The target is a NifX family iron-molybdenum cluster-binding protein from Thermoproteus.

Target sequence: MELGITASADGYVFPGHFAHADKFYIYEYDGRGVRLVEVRENPLSRASDLDTEGHAHVGPRAHGVAKYSWLRENALPDVEVIIATAACQTSVDYFTSEGVRVLFTDPAPINMLEKYMGENAEELNRVLGYAD

Starting nanobody, numbered sequentially along the chain: QVQLVESGGSLVQPGGSLRLSCAASGRLFFIPYMGWFRQAPGKEREFVAAINWGTDSTNYADSAKGRFTLSRDNTKNTVYLQMNSLKPDDTAVYYCAASFSPYYPDRESEYDYWGQGTQVTVSS

Folding the sequences together gives this model.
Amino acid sequence: MELGITASADGYVFPGHFAHADKFYIYEYDGRGVRLVEVRENPLSRASDLDTEGHAHVGPRAHGVAKYSWLRENALPDVEVIIATAACQTSVDYFTSEGVRVLFTDPAPINMLEKYMGENAEELNRVLGYAD
Amino acid sequence: QVQLVESGGSLVQPGGSLRLSCAASGRLFFIPYMGWFRQAPGKEREFVAAINWGTDSTNYADSAKGRFTLSRDNTKNTVYLQMNSLKPDDTAVYYCAASFSPYYPDRESEYDYWGQGTQVTVSS
Repeated sequence: MELGITASADGYVFPGHFAHADKFYIYEYDGRGVRLVEVRENPLSRASDLDTEGHAHVGPRAHGVAKYSWLRENALPDVEVIIATAACQTSVDYFTSEGVRVLFTDPAPINMLEKYMGENAEELNRVLGYAD
Repeated sequence: QVQLVESGGSLVQPGGSLRLSCAASGRLFFIPYMGWFRQAPGKEREFVAAINWGTDSTNYADSAKGRFTLSRDNTKNTVYLQMNSLKPDDTAVYYCAASFSPYYPDRESEYDYWGQGTQVTVSS
């Protein structure tokens, strides 16, 4: 199971809506623990408002579903669960419709969340509905 | 493991108001969706309202819209249901429920954690 944690550049779970995160930390979860697989730059983090790079002309301003569809295809194609502190409801509706779960957490350093997931696999399995 | 305790159920007159509380304990890092369902005698349990803390979004059943307001207290992990303009048809046991990632937040099958219920009676 592939988990995507939204991140700030300084290693915290991103404190804003997840589409604006600096990076995504990609973890593999095996029902017992997590392993960091990759840290991806968020391709949308450099846009002044995600409509300026000449590739975002999918309708009037590339808002809503088109933005989140693009993000899934280009940054999160393998992710089954997104872990974030906040999101707009349109993004949750989109990812949920595609079978991607969205979990919310208190703001925390990524290394604290990683330790929690490694130490609390039984609780995490219930939260994720994980069956080995 | 999340534990939910409801309180505030009472007998009220038609047109009256009541505030229900649900206190959550036992969560570690993840923040659940929290909501209210109700069950009248001889009827199936039905959705009333739910809140997504991560989006600040609320959903209301049609029977609740305009009369009930869901709110929260961040310092206590508590959800409140303010019920105004109460009618005899609102008589039910009200249950608090929680789920970490529901696909359909208005469906009772999506919720894994349930309180014991609190009785609301609206009697003329």

All structures and binding effects described here are computed predictions, and none has been measured.

## Tryptophans in CDR1

What happens when the nanobody takes F29W and F30W in CDR1? Predicted affinity increases, and this candidate becomes the current lead. Like the phenylalanine before it, Trp29 lies against the target's Ala108, Met112, Leu113 and Tyr116. Trp30 keeps hydrophobic contacts with target Ile83, Leu103, Leu124 and Val127, reaches Leu113 and Met117, and hydrogen-bonds to Glu123. Larger rings plausibly cover more of this nonpolar surface, though neither change can be credited alone.

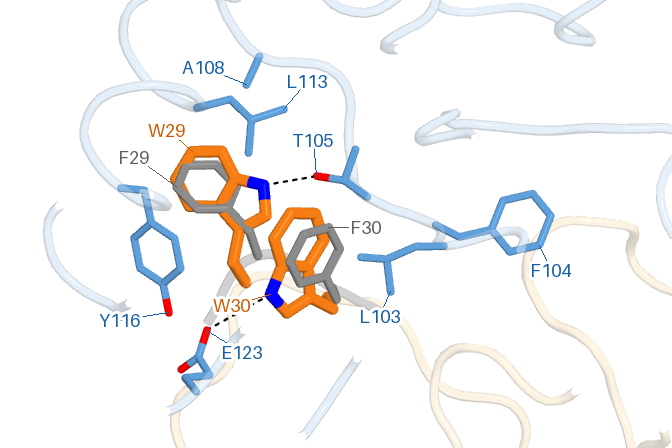
F29W and F30W, with old side chains in gray, new ones in orange, and target residues including Leu103, Leu113 and Tyr116 in blue. In every panel, a dashed line is a polar contact in that particular model; the text goes by what most predictions agree on, which may be fewer bonds.

## Changes in each loop

How does the current lead respond to W29F, W30F, T55G and S101T? It is predicted to bind far more weakly. The smaller rings give up target Ala108, Met112, Met117 and Val127. In CDR2, Gly55 has no side chain to replace threonine's contacts with target Ala87, Cys88 and Gln89. In CDR3, Thr101 lacks serine's hydrogen bond to the target's Val127 backbone. Any of these losses could contribute.

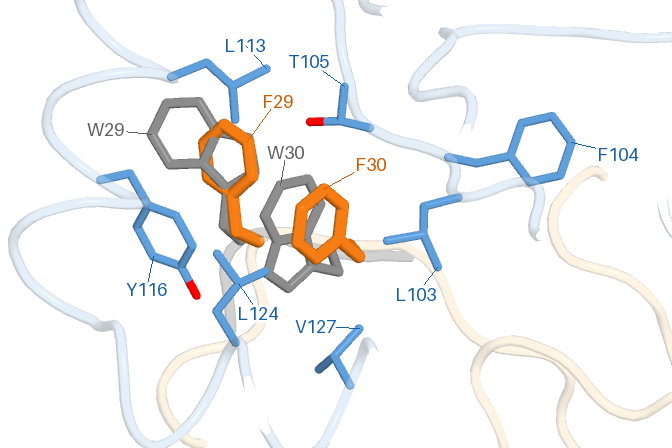
W29F and W30F near target Thr105, Leu113, Tyr116 and Leu124.

## Rearranging the aromatics

What about W29F and W30F with P32Y and F100N? This candidate ranks lower. Tyr32 finds target Phe104, and Asn100 in CDR3 hydrogen-bonds to target Arg126. However, the nanobody shifts, and its Ile31 stops packing along the target's Phe104, Thr105 and Asp106. The new contacts apparently fall short of compensating.

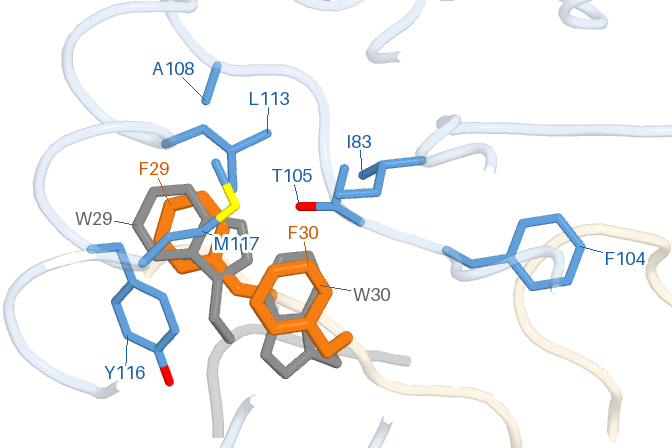
W29F and W30F near target Ile83, Phe104, Leu113 and Tyr116.

## An acid and an amide in CDR3

How do S101E and Y103Q fare? The modelled interface deteriorates sharply. Glu101 forms a salt bridge with target Arg101, but serine's hydrogen bond to the target's Val127 backbone disappears. Gln103 holds none of tyrosine's contacts with target Thr96, Gly99 and Arg101. A charge pair, which competes with water, may be poor payment for these close-fitting interactions.

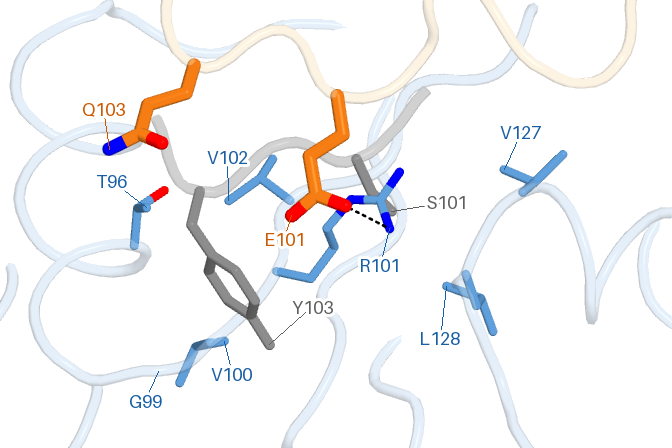
S101E and Y103Q near target Thr96, Arg101 and Val127.

## Leucine in CDR2

What does S57L do on its own? It is predicted to strengthen binding and joins the current lead. Serine touches only target Gln89, whereas leucine also reaches Cys88 and Phe104. The nanobody's Asn52 settles against Phe104 as well, although its Thr55 loses a hydrogen bond to Gln89. Covering the target's aromatic ring with a nonpolar side chain probably explains the gain.

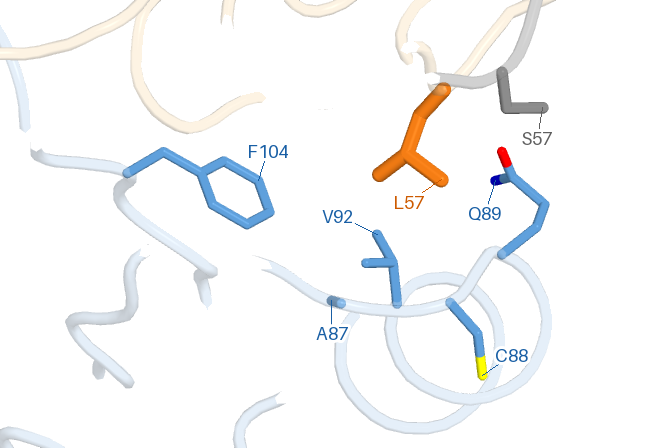
S57L near target Cys88, Gln89 and Phe104.

## Trading away large rings

Where do W29V, T55N, Y103S and Y113L leave the design? Predicted affinity decreases greatly. Val29 keeps target Tyr116 but loses Ala108, Met112 and Leu113. Asn55 swaps packing on target Ala86 and Phe104 for a hydrogen bond to the Ala87 backbone. In CDR3, Ser103 only grazes target Thr96, and removing the nanobody's Tyr113 ends a contact with target Arg126. The smaller side chains seem unable to span the same surfaces.

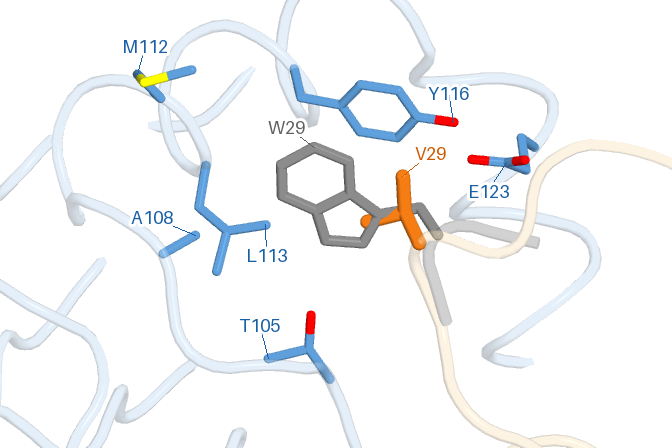
W29V near target Ala108, Met112, Leu113 and Tyr116.

## Aliphatic swaps and a serine

What follows from I31L, Y33I, L57S and Y103I? The candidate is predicted to bind more weakly. Leu31 preserves the backbone hydrogen bond to target Phe104 but loses Asp106, while Ile33 drops contacts that were already faint. Ser57 surrenders target Cys88 and Phe104, and Ile103 retains only Arg101. Undoing the leucine at 57 is a likely contributor, though it is not isolated here.

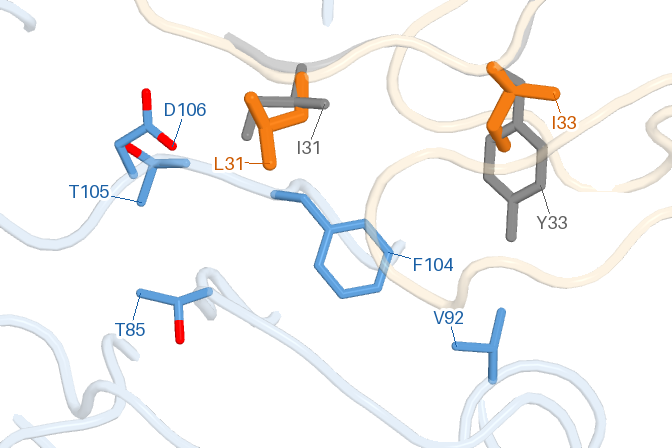
I31L and Y33I near target Val92, Phe104 and Asp106.

## A methyl group at position 101

Does S101T alone make a difference? Yes, it is predicted to weaken binding. Serine hydrogen-bonds to target Arg101 and to the backbone of Val127. Threonine still rests against target Arg101 and Leu103 but makes none of those bonds, and the nanobody's Tyr103 loses its backbone bond to Thr96. The added methyl group may keep the loop and its hydroxyl from lining up.

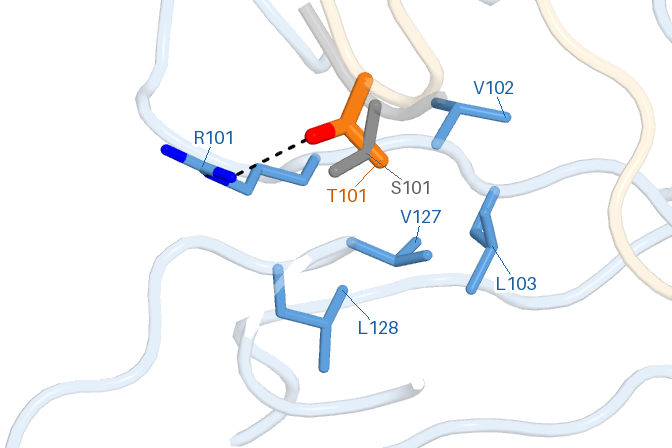
S101T near target Arg101, Leu103 and Val127.

## Branched side chains at 31 and 100

What is the effect of I31L with F100I? This pair ranks far lower. Leu31 again lacks the contact with target Asp106, while Ile100 touches Val127 as phenylalanine does. That same target valine, however, loses its contacts with the nanobody's Trp30 and Ser101. A looser fit there is possible, but the contacts do not fully explain so large a drop.

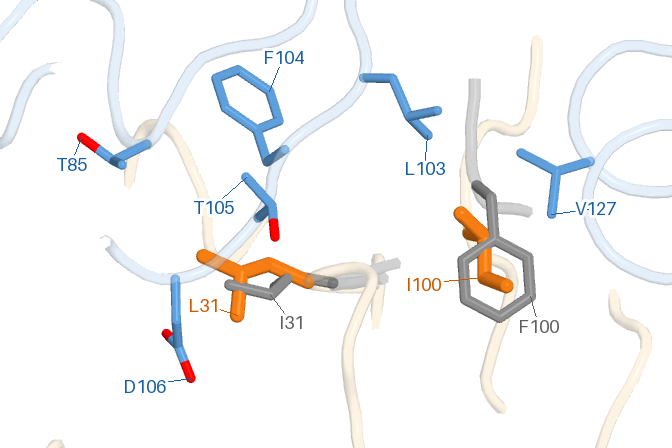
I31L and F100I near target Phe104, Asp106 and Val127.

## Shifting the charge of CDR1

How does the interface take R27H and W29D? Predicted binding becomes much weaker. Position 27 is marginal with either residue. Asp29 hydrogen-bonds to target Tyr116, but abandons Ala108, Met112 and Leu113 and brings a negative charge close to Glu123. Lost hydrophobic cover and repulsion are both plausible causes.

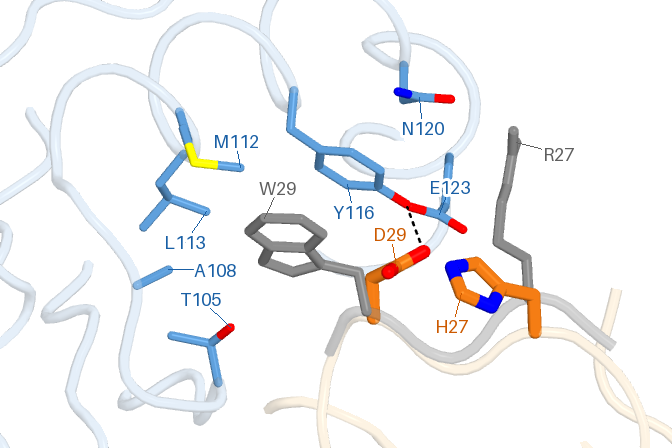
R27H and W29D near target Met112, Tyr116 and Glu123.

## Acids in CDR3 with smaller residues elsewhere

What comes of W30F, L57T, Y103D and S109E? The candidate ranks much lower, and its placement on the target is too uncertain to assign new contacts. In the current lead, Trp30, Leu57 and Tyr103 all pack against the target, while Ser109 has no consistent partner. Altering several anchors together may be too disruptive, but no single cause can be identified.

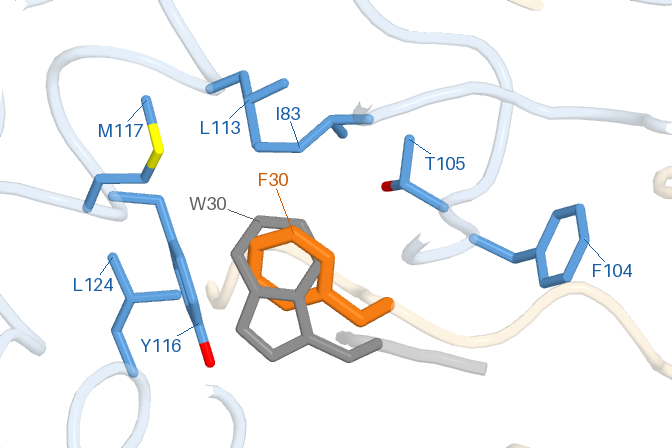
W30F near target Ile83, Leu113 and Met117.

## Phenylalanines, serine and leucine

How do W29F, W30F, L57S and F100L compare with the current lead? They are predicted to weaken binding greatly. Phe29 misses target Ala108 and Met112, and Ser57 leaves Cys88 and Phe104. Phe30 keeps most of its hydrophobic partners, and Leu100 still meets target Val127. The nanobody's Asn52 and Thr55 also come away from Phe104, suggesting that thinner packing around this ring is part of the cost.

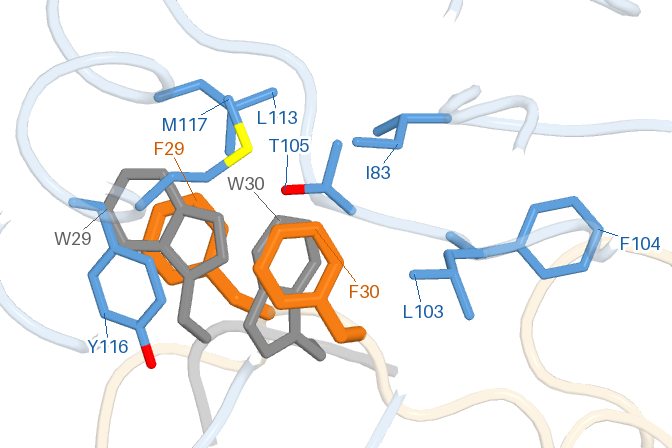
W29F and W30F near target Leu103, Leu113 and Tyr116.

## Arginines and an asparagine

What happens with W30F, P32N, W53R and F100R? The modelled interface improves, and all these changes pass into the current lead. The nanobody shifts, with Phe30 occupying the hydrophobic patch and forming a backbone hydrogen bond to target Phe104. Pro32 and Trp53 had no lasting contacts. In their place, Asn32 hydrogen-bonds to the backbone of target Val102 and Phe104, and Arg53 forms a salt bridge with Asp106. Arg100 keeps contact with target Val127 despite the like charge of nearby Arg126.

The nanobody's Leu28 also bonds to Asp106, while its Ile31 loses some packing. Closer pairing with the target's strand and the loop after it may drive the gain, which belongs to the combination.

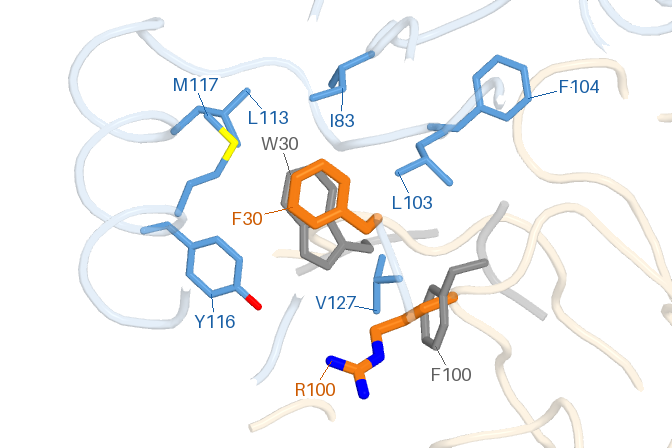
W30F and F100R near target Leu103, Phe104, Tyr116 and Val127.

## Valine at position 100

What does R100V do? Predicted affinity decreases. Valine still touches target Val127 and removes the like-charge pairing with Arg126, so the contacts do not account for the result. Arginine's longer side chain may offer something valine cannot, and an apparent repulsion is not reason enough to replace a residue.

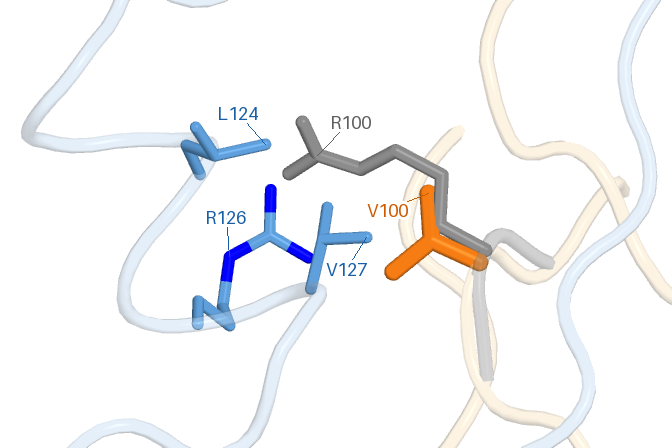
R100V near target Leu124, Arg126 and Val127.

## The middle of CDR3

How do P102L and Y103R turn out? The candidate is predicted to bind much more weakly. Leu102 touches target Arg101 and Leu103 just as proline does, and Arg103 loses tyrosine's now faint contacts. Further away, the nanobody's Asn32 loses its bond to target Val102, and its Phe30 leaves Val127. Proline may hold CDR3 in a shape that supports CDR1, though the new arginine could also be responsible.

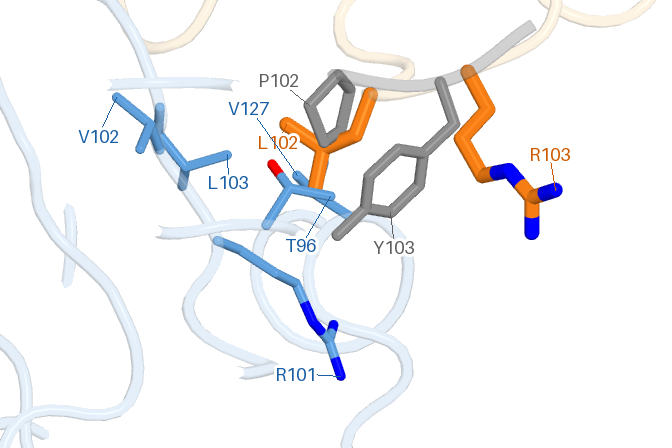
P102L and Y103R near target Thr96, Arg101 and Leu103.

## What the predictions favor

The best design overall carries F29W, P32N, W53R, S57L and F100R, with position 30 back to phenylalanine. It ranks far higher than the start, and its modelled interface is a confident one.

Final sequence: QVQLVESGGSLVQPGGSLRLSCAASGRLWFINYMGWFRQAPGKEREFVAAINRGTDLTNYADSAKGRFTLSRDNTKNTVYLQMNSLKPDDTAVYYCAASRSPYYPDRESEYDYWGQGTQVTVSS

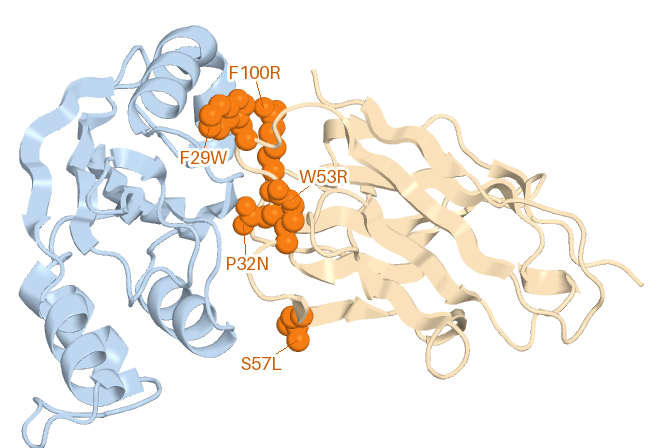
The final complex, with the target in pale blue, the nanobody in pale orange, and side chains that differ from the start as orange spheres.

The predictions favor aromatic residues in CDR1: tryptophan at 29 against target Ala108, Met112, Leu113 and Tyr116, and phenylalanine or tryptophan at 30 among Ile83, Leu103, Met117 and Leu124. Around these, the nanobody's backbone at 28, 30 and 31, together with Asn32, hydrogen-bonds along the target from Val102 to Asp106.

In CDR2, they favor nonpolar leucine over serine at 57 near target Gln89, with Thr55 alongside and Arg53 paired with target Asp106. In CDR3, they prefer arginine to valine at 100 and serine to threonine at 101, with Pro102 against target Arg101 and Leu103, and Asp112 paired with target Arg126.

Changes to avoid include a small or acidic residue at 29, a larger side chain at 101, and replacement of Ile31, Pro102 or Tyr103, although most of these are seen only in combination.